The starting design was an 88-residue minibinder modelled against a MaoC family dehydratase from Hyphomicrobiales. Its first strand paired with a target strand, while its first helix lay across the neighbouring sheet.

Target sequence: MRLEDIEIGDVAVLGTHTFTEAEIIRFATAFDPQLFHTDPHAAVQSHFGALCASGWHTCCIWMRLTVDYSRARDTLAGISPGLRAIRWLKPVYAGDTLAYFNEVSAKRILRSRPGWGIIETRSTATNQHGELVFEMEGAVMVPAGG

Starting sequence: GDAESLAKDRAAVRYKAVINLNEFKRKNAAFRGIKSMKIKATLVDDNPDNRLFRIRAEFIEKDKVTKVLVVEVTKFGVLSIKERPVGQ

The two are predicted to dock like this:
Amino acid sequence: MRLEDIEIGDVAVLGTHTFTEAEIIRFATAFDPQLFHTDPHAAVQSHFGALCASGWHTCCIWMRLTVDYSRARDTLAGISPGLRAIRWLKPVYAGDTLAYFNEVSAKRILRSRPGWGIIETRSTATNQHGELVFEMEGAVMVPAGG
Amino acid sequence: GDAESLAKDRAAVRYKAVINLNEFKRKNAAFRGIKSMKIKATLVDDNPDNRLFRIRAEFIEKDKVTKVLVVEVTKFGVLSIKERPVGQ
């Protein structure tokens, strides 16, 4: 994938993922062991009202689907210089399915690194109810020129 | 407001389109092996109670678009999926 082949407004469909109770507990036990992410009974008593995934879990699924998308195209996922924003807009509950998308919002050539460009992306996830639950603004370096 | 409701409807139709496109791929051998897809959504009719979107799905093999499906969809569901020639 080269900068020249990328159009602003392109939306890559990364795929879907269903968050199961077992996955939510496993991830949270390792990385975000708050009771509303690890204990269904405690979660019922929380603001969320039911067991829900760590926000970091939803980000990690985005990364996995991004890597899988790149592998399907025989390309690397790319090198990211960083993120501008992450927004967890709604809870992700056990049983929810999210569809993930990467939209190209800007592109430019890197004058400081010949043969390379950068794309800016808006990454999103929408649940089975049509609600936007996750949004992230980031950037990815891609080959350019030649 | 209208901008907020449009954004909500766009998210909902993208989800519905993806689910239906995945179903279409499973049922159609020519599409089944194609793992990469990009989409573009166009607002066709801006009735806030029942916005109609047309989603052009481009299926990509080795960095080339090889198949195109056009989905007409509202927040209530997909109305049609039709194959189109590449470049249309």

Binder M37 and I39 made backbone hydrogen bonds with target V13 and V11, respectively. From the binder helix, R14, Y15 and V18 reached the sheet around target F101 and T126, while binder S36, I60 and D63 gathered around R73 on a target helix.

All structures and changes in binding described here were computed, and none was checked by experiment. Each mutant of the binder was compared with the parent sequence, meaning the best design up to that point.

## Mutant 1: S36D and I60E

Under S36D and I60E, predicted affinity for the target fell sharply. Both new carboxylates, on the binder's first and second strands, formed salt bridges with target R73, but position 36 stopped packing against target Y69 and position 60 against R73. Burying two neighbouring negative charges may have cost more than the bridges repaid.

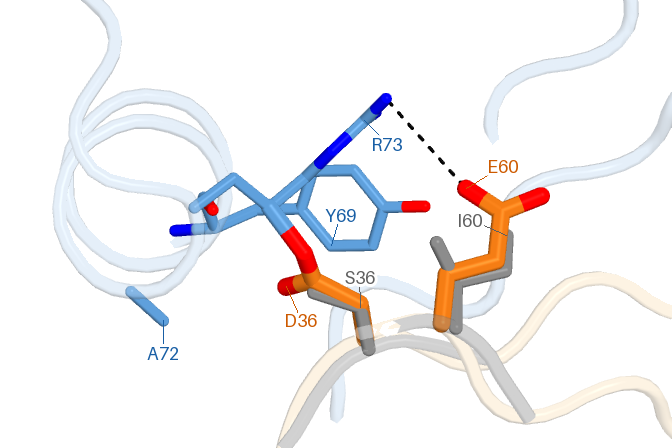
S36D and I60E beside target Y69, A72 and R73, with old side chains gray, new ones orange and target residues blue. Here and below, any dashes link polar atoms that lie close in one sampled model; a bond that most other predictions lack is treated as absent in the text.

## Mutant 2: A11Y and R14E

With A11Y and R14E made in the helix, recognition of the target was expected to deteriorate. Binder Y11 gained a hydrogen bond to target R122 and contact with L132. Binder E14 kept the arginine's contact with target F101 but lost V11 and the salt bridge to E103. Placing an acid near that glutamate was plausibly unfavorable, although neither mutation was tested alone.

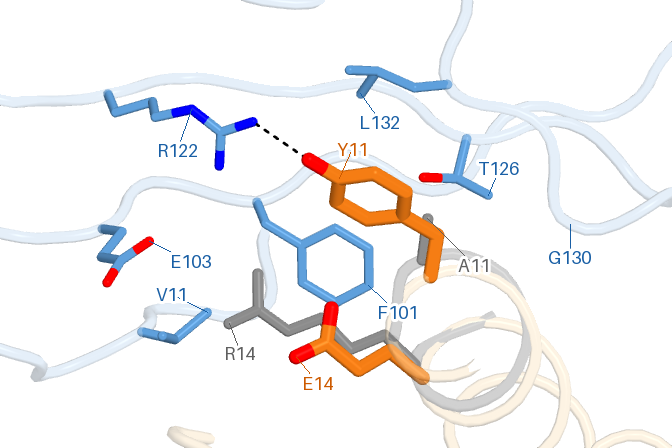
R14E and A11Y among target F101, E103, R122 and L132.

## Mutant 3: A12D and K40M

A12D with K40M was a predicted loss for binding. Binder D12 lay against target G130, as alanine had, and binder M40 settled against target G9. Elsewhere, binder R14 and S36 lost their packing with target V11 and Y69. An aspartate with no charged partner may have been costly, but the lysine's removal could also have mattered.

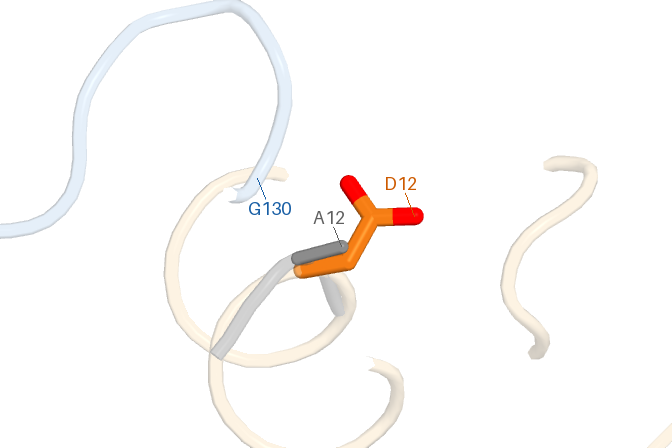
A12D beside target G130.

## Mutant 4: M37Y

Against the target, the M37Y mutant was predicted to perform better than the parent sequence. Like methionine, tyrosine paired its backbone with target V13 and packed against it, so the contacts did not explain the gain. Tyrosine's preference for strands may have helped. M37Y was carried forward.

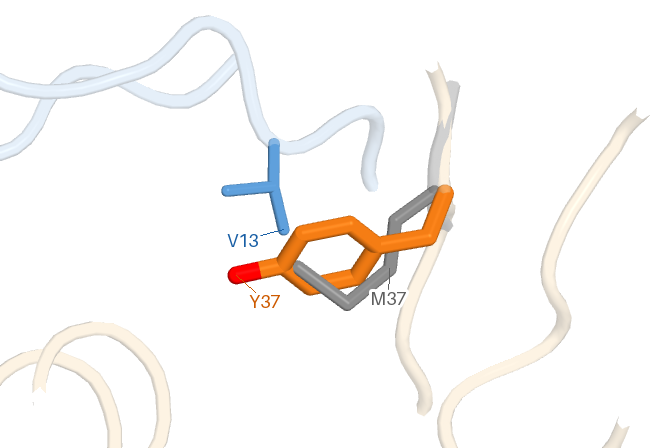
M37Y beside target V13.

## Mutant 5: S36M and I39T

In the model, S36M with I39T seemed to hurt binding badly, and the mutant could not be placed reliably on the target. In the parent sequence, binder I39 rested on the hydrophobic patch of target V11, V13 and F101, which a polar threonine would probably suit poorly. Methionine at position 36 might also have crowded target Y69 and R73.

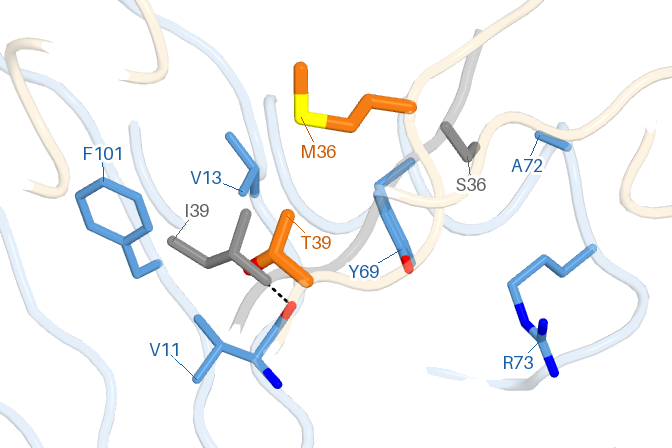
I39T and S36M with target V11, V13, Y69, R73 and F101.

## Mutant 6: I39A and D63N

I39A and D63N probably left the binder holding the target far less tightly, according to the prediction. Alanine preserved the backbone hydrogen bond to target V11 but gave up the packing on V11, V13 and F101. In the binder loop, neutral asparagine lost the salt bridge to target R73. Strand pairing apparently could not make up for these combined losses.

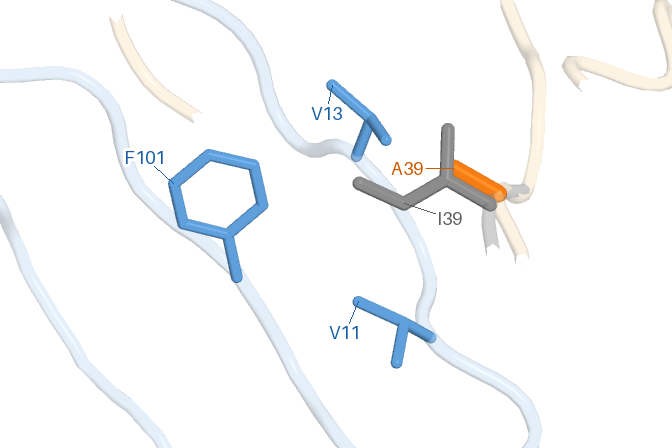
I39A with target V11, V13 and F101.

## Mutant 7: K38F and D63H

Under K38F and D63H, computed affinity dropped steeply. The salt bridges from these positions to target D10 and R73 disappeared, and neither ring made more than glancing contact. Binder K40 took over the bridge to target D10 without rescuing the mutant, suggesting that at least one original charge pair mattered.

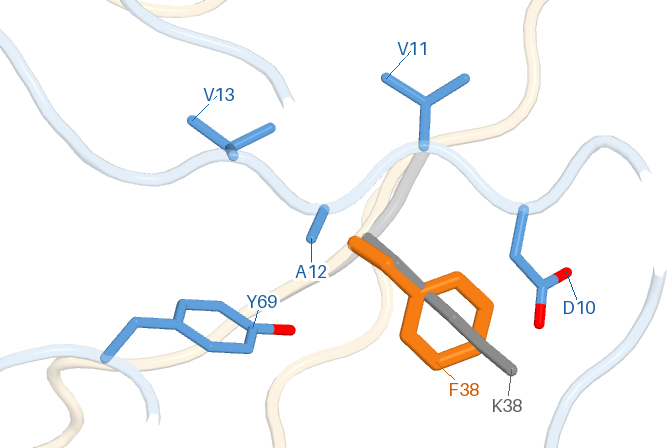
K38F near target D10, V11, V13 and Y69.

## Mutant 8: Y37T

Once Y37T was made, recognition was predicted to worsen. Threonine retained both the backbone pairing and the packing with target V13, leaving no lost contact to blame. Because threonine also favors strands, tyrosine's advantage may have owed more to its broad aromatic surface.

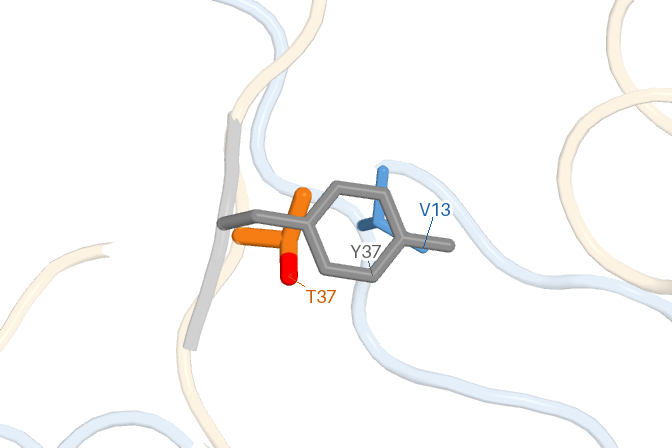
Y37T beside target V13.

## Mutant 9: A12M and Y15S

A12M with Y15S was a large loss for predicted binding, and no dependable arrangement of the complex emerged. Binder Y15 had spanned target T97, A99, T126, N127 and Q128, far more than a serine could cover. Methionine may also have been too bulky where alanine had met target G130.

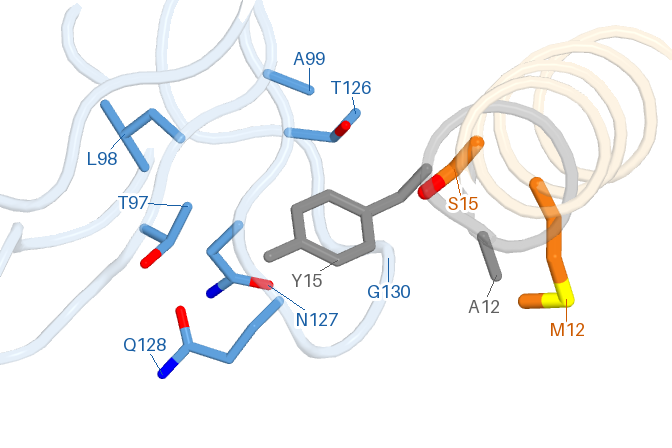
Y15S and A12M with target T97, A99, T126, Q128 and G130.

## Mutant 10: Y15H and I60L

The mutant carrying Y15H and I60L performed far worse than the parent sequence in the calculation. Histidine formed hydrogen bonds with target T126 and the backbone of N127, but left T97 and A99. Leucine, like isoleucine in this parent, only grazed target Y69 and R73. The new polar bonds may have been a poor exchange for tyrosine's larger ring.

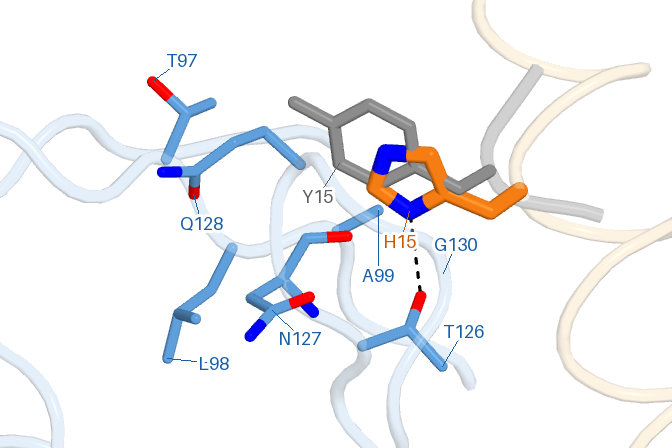
Y15H among target T97, A99, T126 and N127.

## Mutant 11: I60F

On its own, I60F seemed neutral for modelled binding. Phenylalanine reached from the second strand to lie against target R73, which isoleucine had only brushed. Aromatic rings often pair well with arginine, but this contact brought no clear advantage, and the parent sequence was retained.

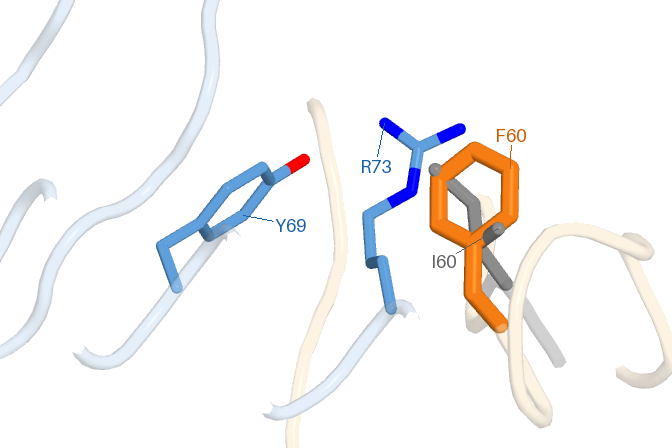
I60F beside target Y69 and R73.

## Mutant 12: A12I and I39K

A12I and I39K probably left the binder attached much more weakly, as the prediction indicated, and its position became uncertain. Lysine introduced a charge where isoleucine had covered target V11, V13 and F101. This fitted a need for hydrophobic bulk at position 39, although the larger residue facing target G130 could have contributed.

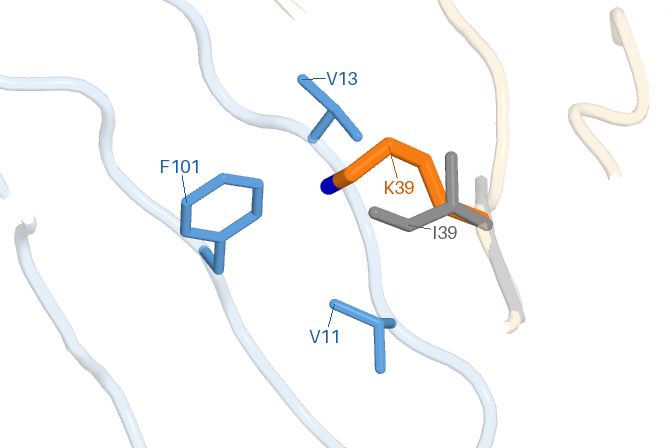
I39K, overlaid on the earlier design's pose, with target V11, V13 and F101.

## Mutant 13: V18F and S36A

Under V18F and S36A, predicted affinity went up. From the helix, phenylalanine kept valine's contacts with target V13 and F101 and added T16 and A99. Alanine stayed against target Y69 and exchanged R73 for A72. Binder K40 gained a hydrogen bond to the backbone of target I8, while binder Y15 lost some packing. Fuller coverage of the sheet was a plausible cause, but the mutations were not separated. Both were carried forward.

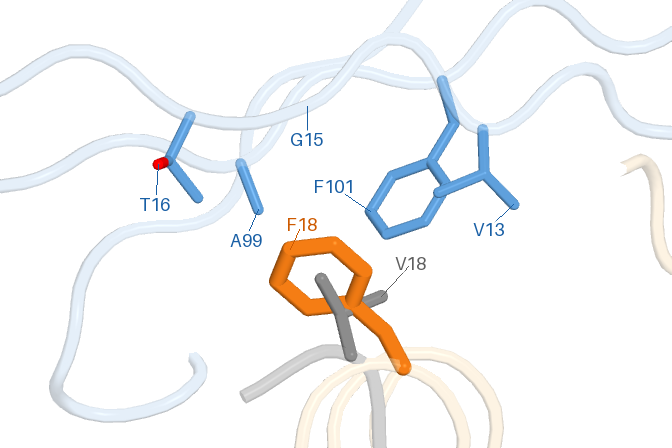
V18F among target V13, T16, A99 and F101.

## Mutant 14: R14K and K62L

With R14K and K62L made, recognition was expected to continue essentially unaltered. Binder K14 still met target F101 but lost V11 and the salt bridge to E103, while L62 in the binder loop gained packing against target D74. Either these changes offset each other or neither mattered much. The pair was not kept.

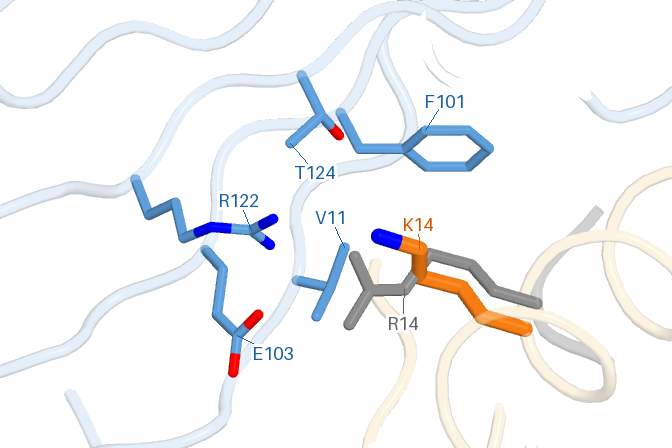
R14K with target V11, F101, E103 and R122.

## Mutant 15: Y15F and I60V

Y15F with I60V was a computed loss for binding. Without its hydroxyl, the ring kept target T126 but left A99 for Q128 and G130. Valine still touched target R73. As with histidine, losing target A99 may have mattered, though the smaller side chain at position 60 could have shared the blame.

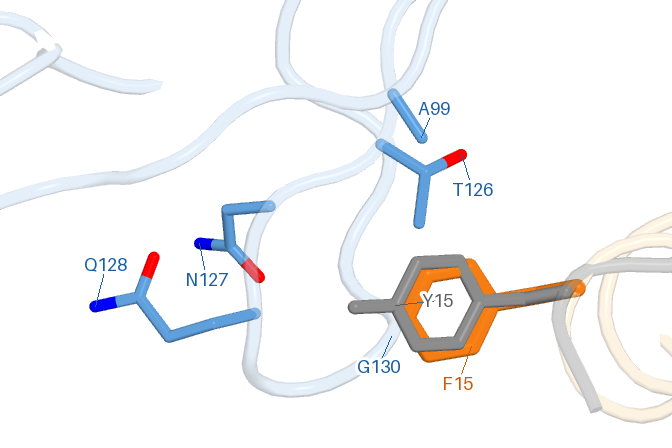
Y15F among target A99, T126, Q128 and G130.

## Mutant 16: A11I and I60F

Against the target, the mutant with A11I and I60F was predicted to outperform the parent sequence. Binder I11 only skimmed target R122 and T126, and F60 lay against target R73, as isoleucine had. Binder R14 gained a hydrogen bond to target T124, while binder D63 lost contact with target M1. I60F had been neutral in an earlier parent, so the gain may have depended on A11I or on the changed surroundings. Both mutations were kept.

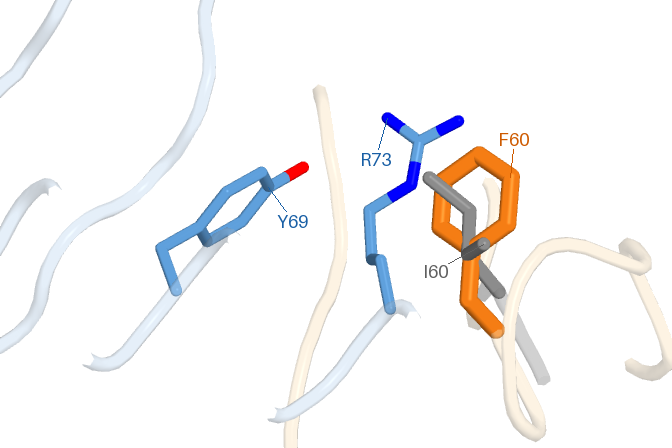
I60F with target Y69 and R73.

## Mutant 17: F18R and K40V

F18R with K40V seemed to hurt predicted binding severely, leaving no trustworthy model of the complex. Arginine brought a charge to the largely nonpolar site around target V13, A99 and F101. Valine could not reproduce lysine's salt bridge to target E7 or its hydrogen bond to the I8 backbone. Either change could have been responsible.

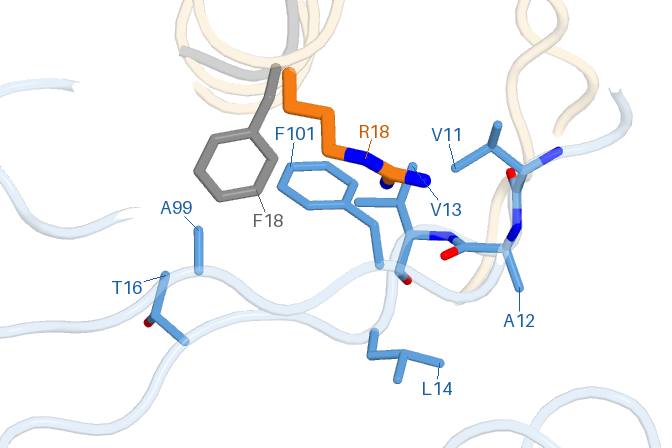
F18R, overlaid on the earlier design's pose, with target V13, T16, A99 and F101.

## The resulting design

Mutant 16 was the best design overall. It carried A11I, V18F, S36A, M37Y and I60F, and was predicted to bind far better than the starting design.

Final sequence: GDAESLAKDRIAVRYKAFINLNEFKRKNAAFRGIKAYKIKATLVDDNPDNRLFRIRAEFFEKDKVTKVLVVEVTKFGVLSIKERPVGQ

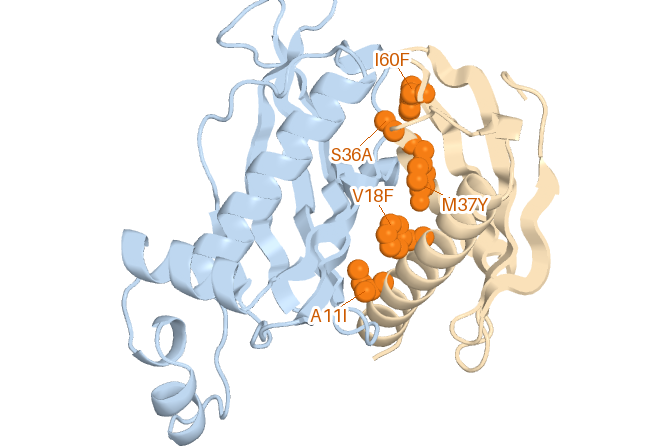
The final complex, with the target pale blue, the binder pale orange and side chains that differ from the start as orange spheres.

The predictions favored a binder strand paired with target V11 and V13, bearing tyrosine at position 37 and hydrophobic isoleucine at 39. On the binder helix, they favored phenylalanine at 18 over the patch around target F101, and tyrosine at 15 against target A99 and T126. Around this core, the preferred design matched charges, with binder K38, K40 and D63 facing target D10, E7 and R73, and kept a positive residue at 14. A small residue at 36 and a nonpolar one at 60 suited the target helix.

The predictions disfavored small or polar residues at binder position 39, charge at 18, replacement of Y15, and acids at 12, 14, 36 and 60. Most of these preferences came from paired mutations and were therefore less certain than the one for tyrosine at 37.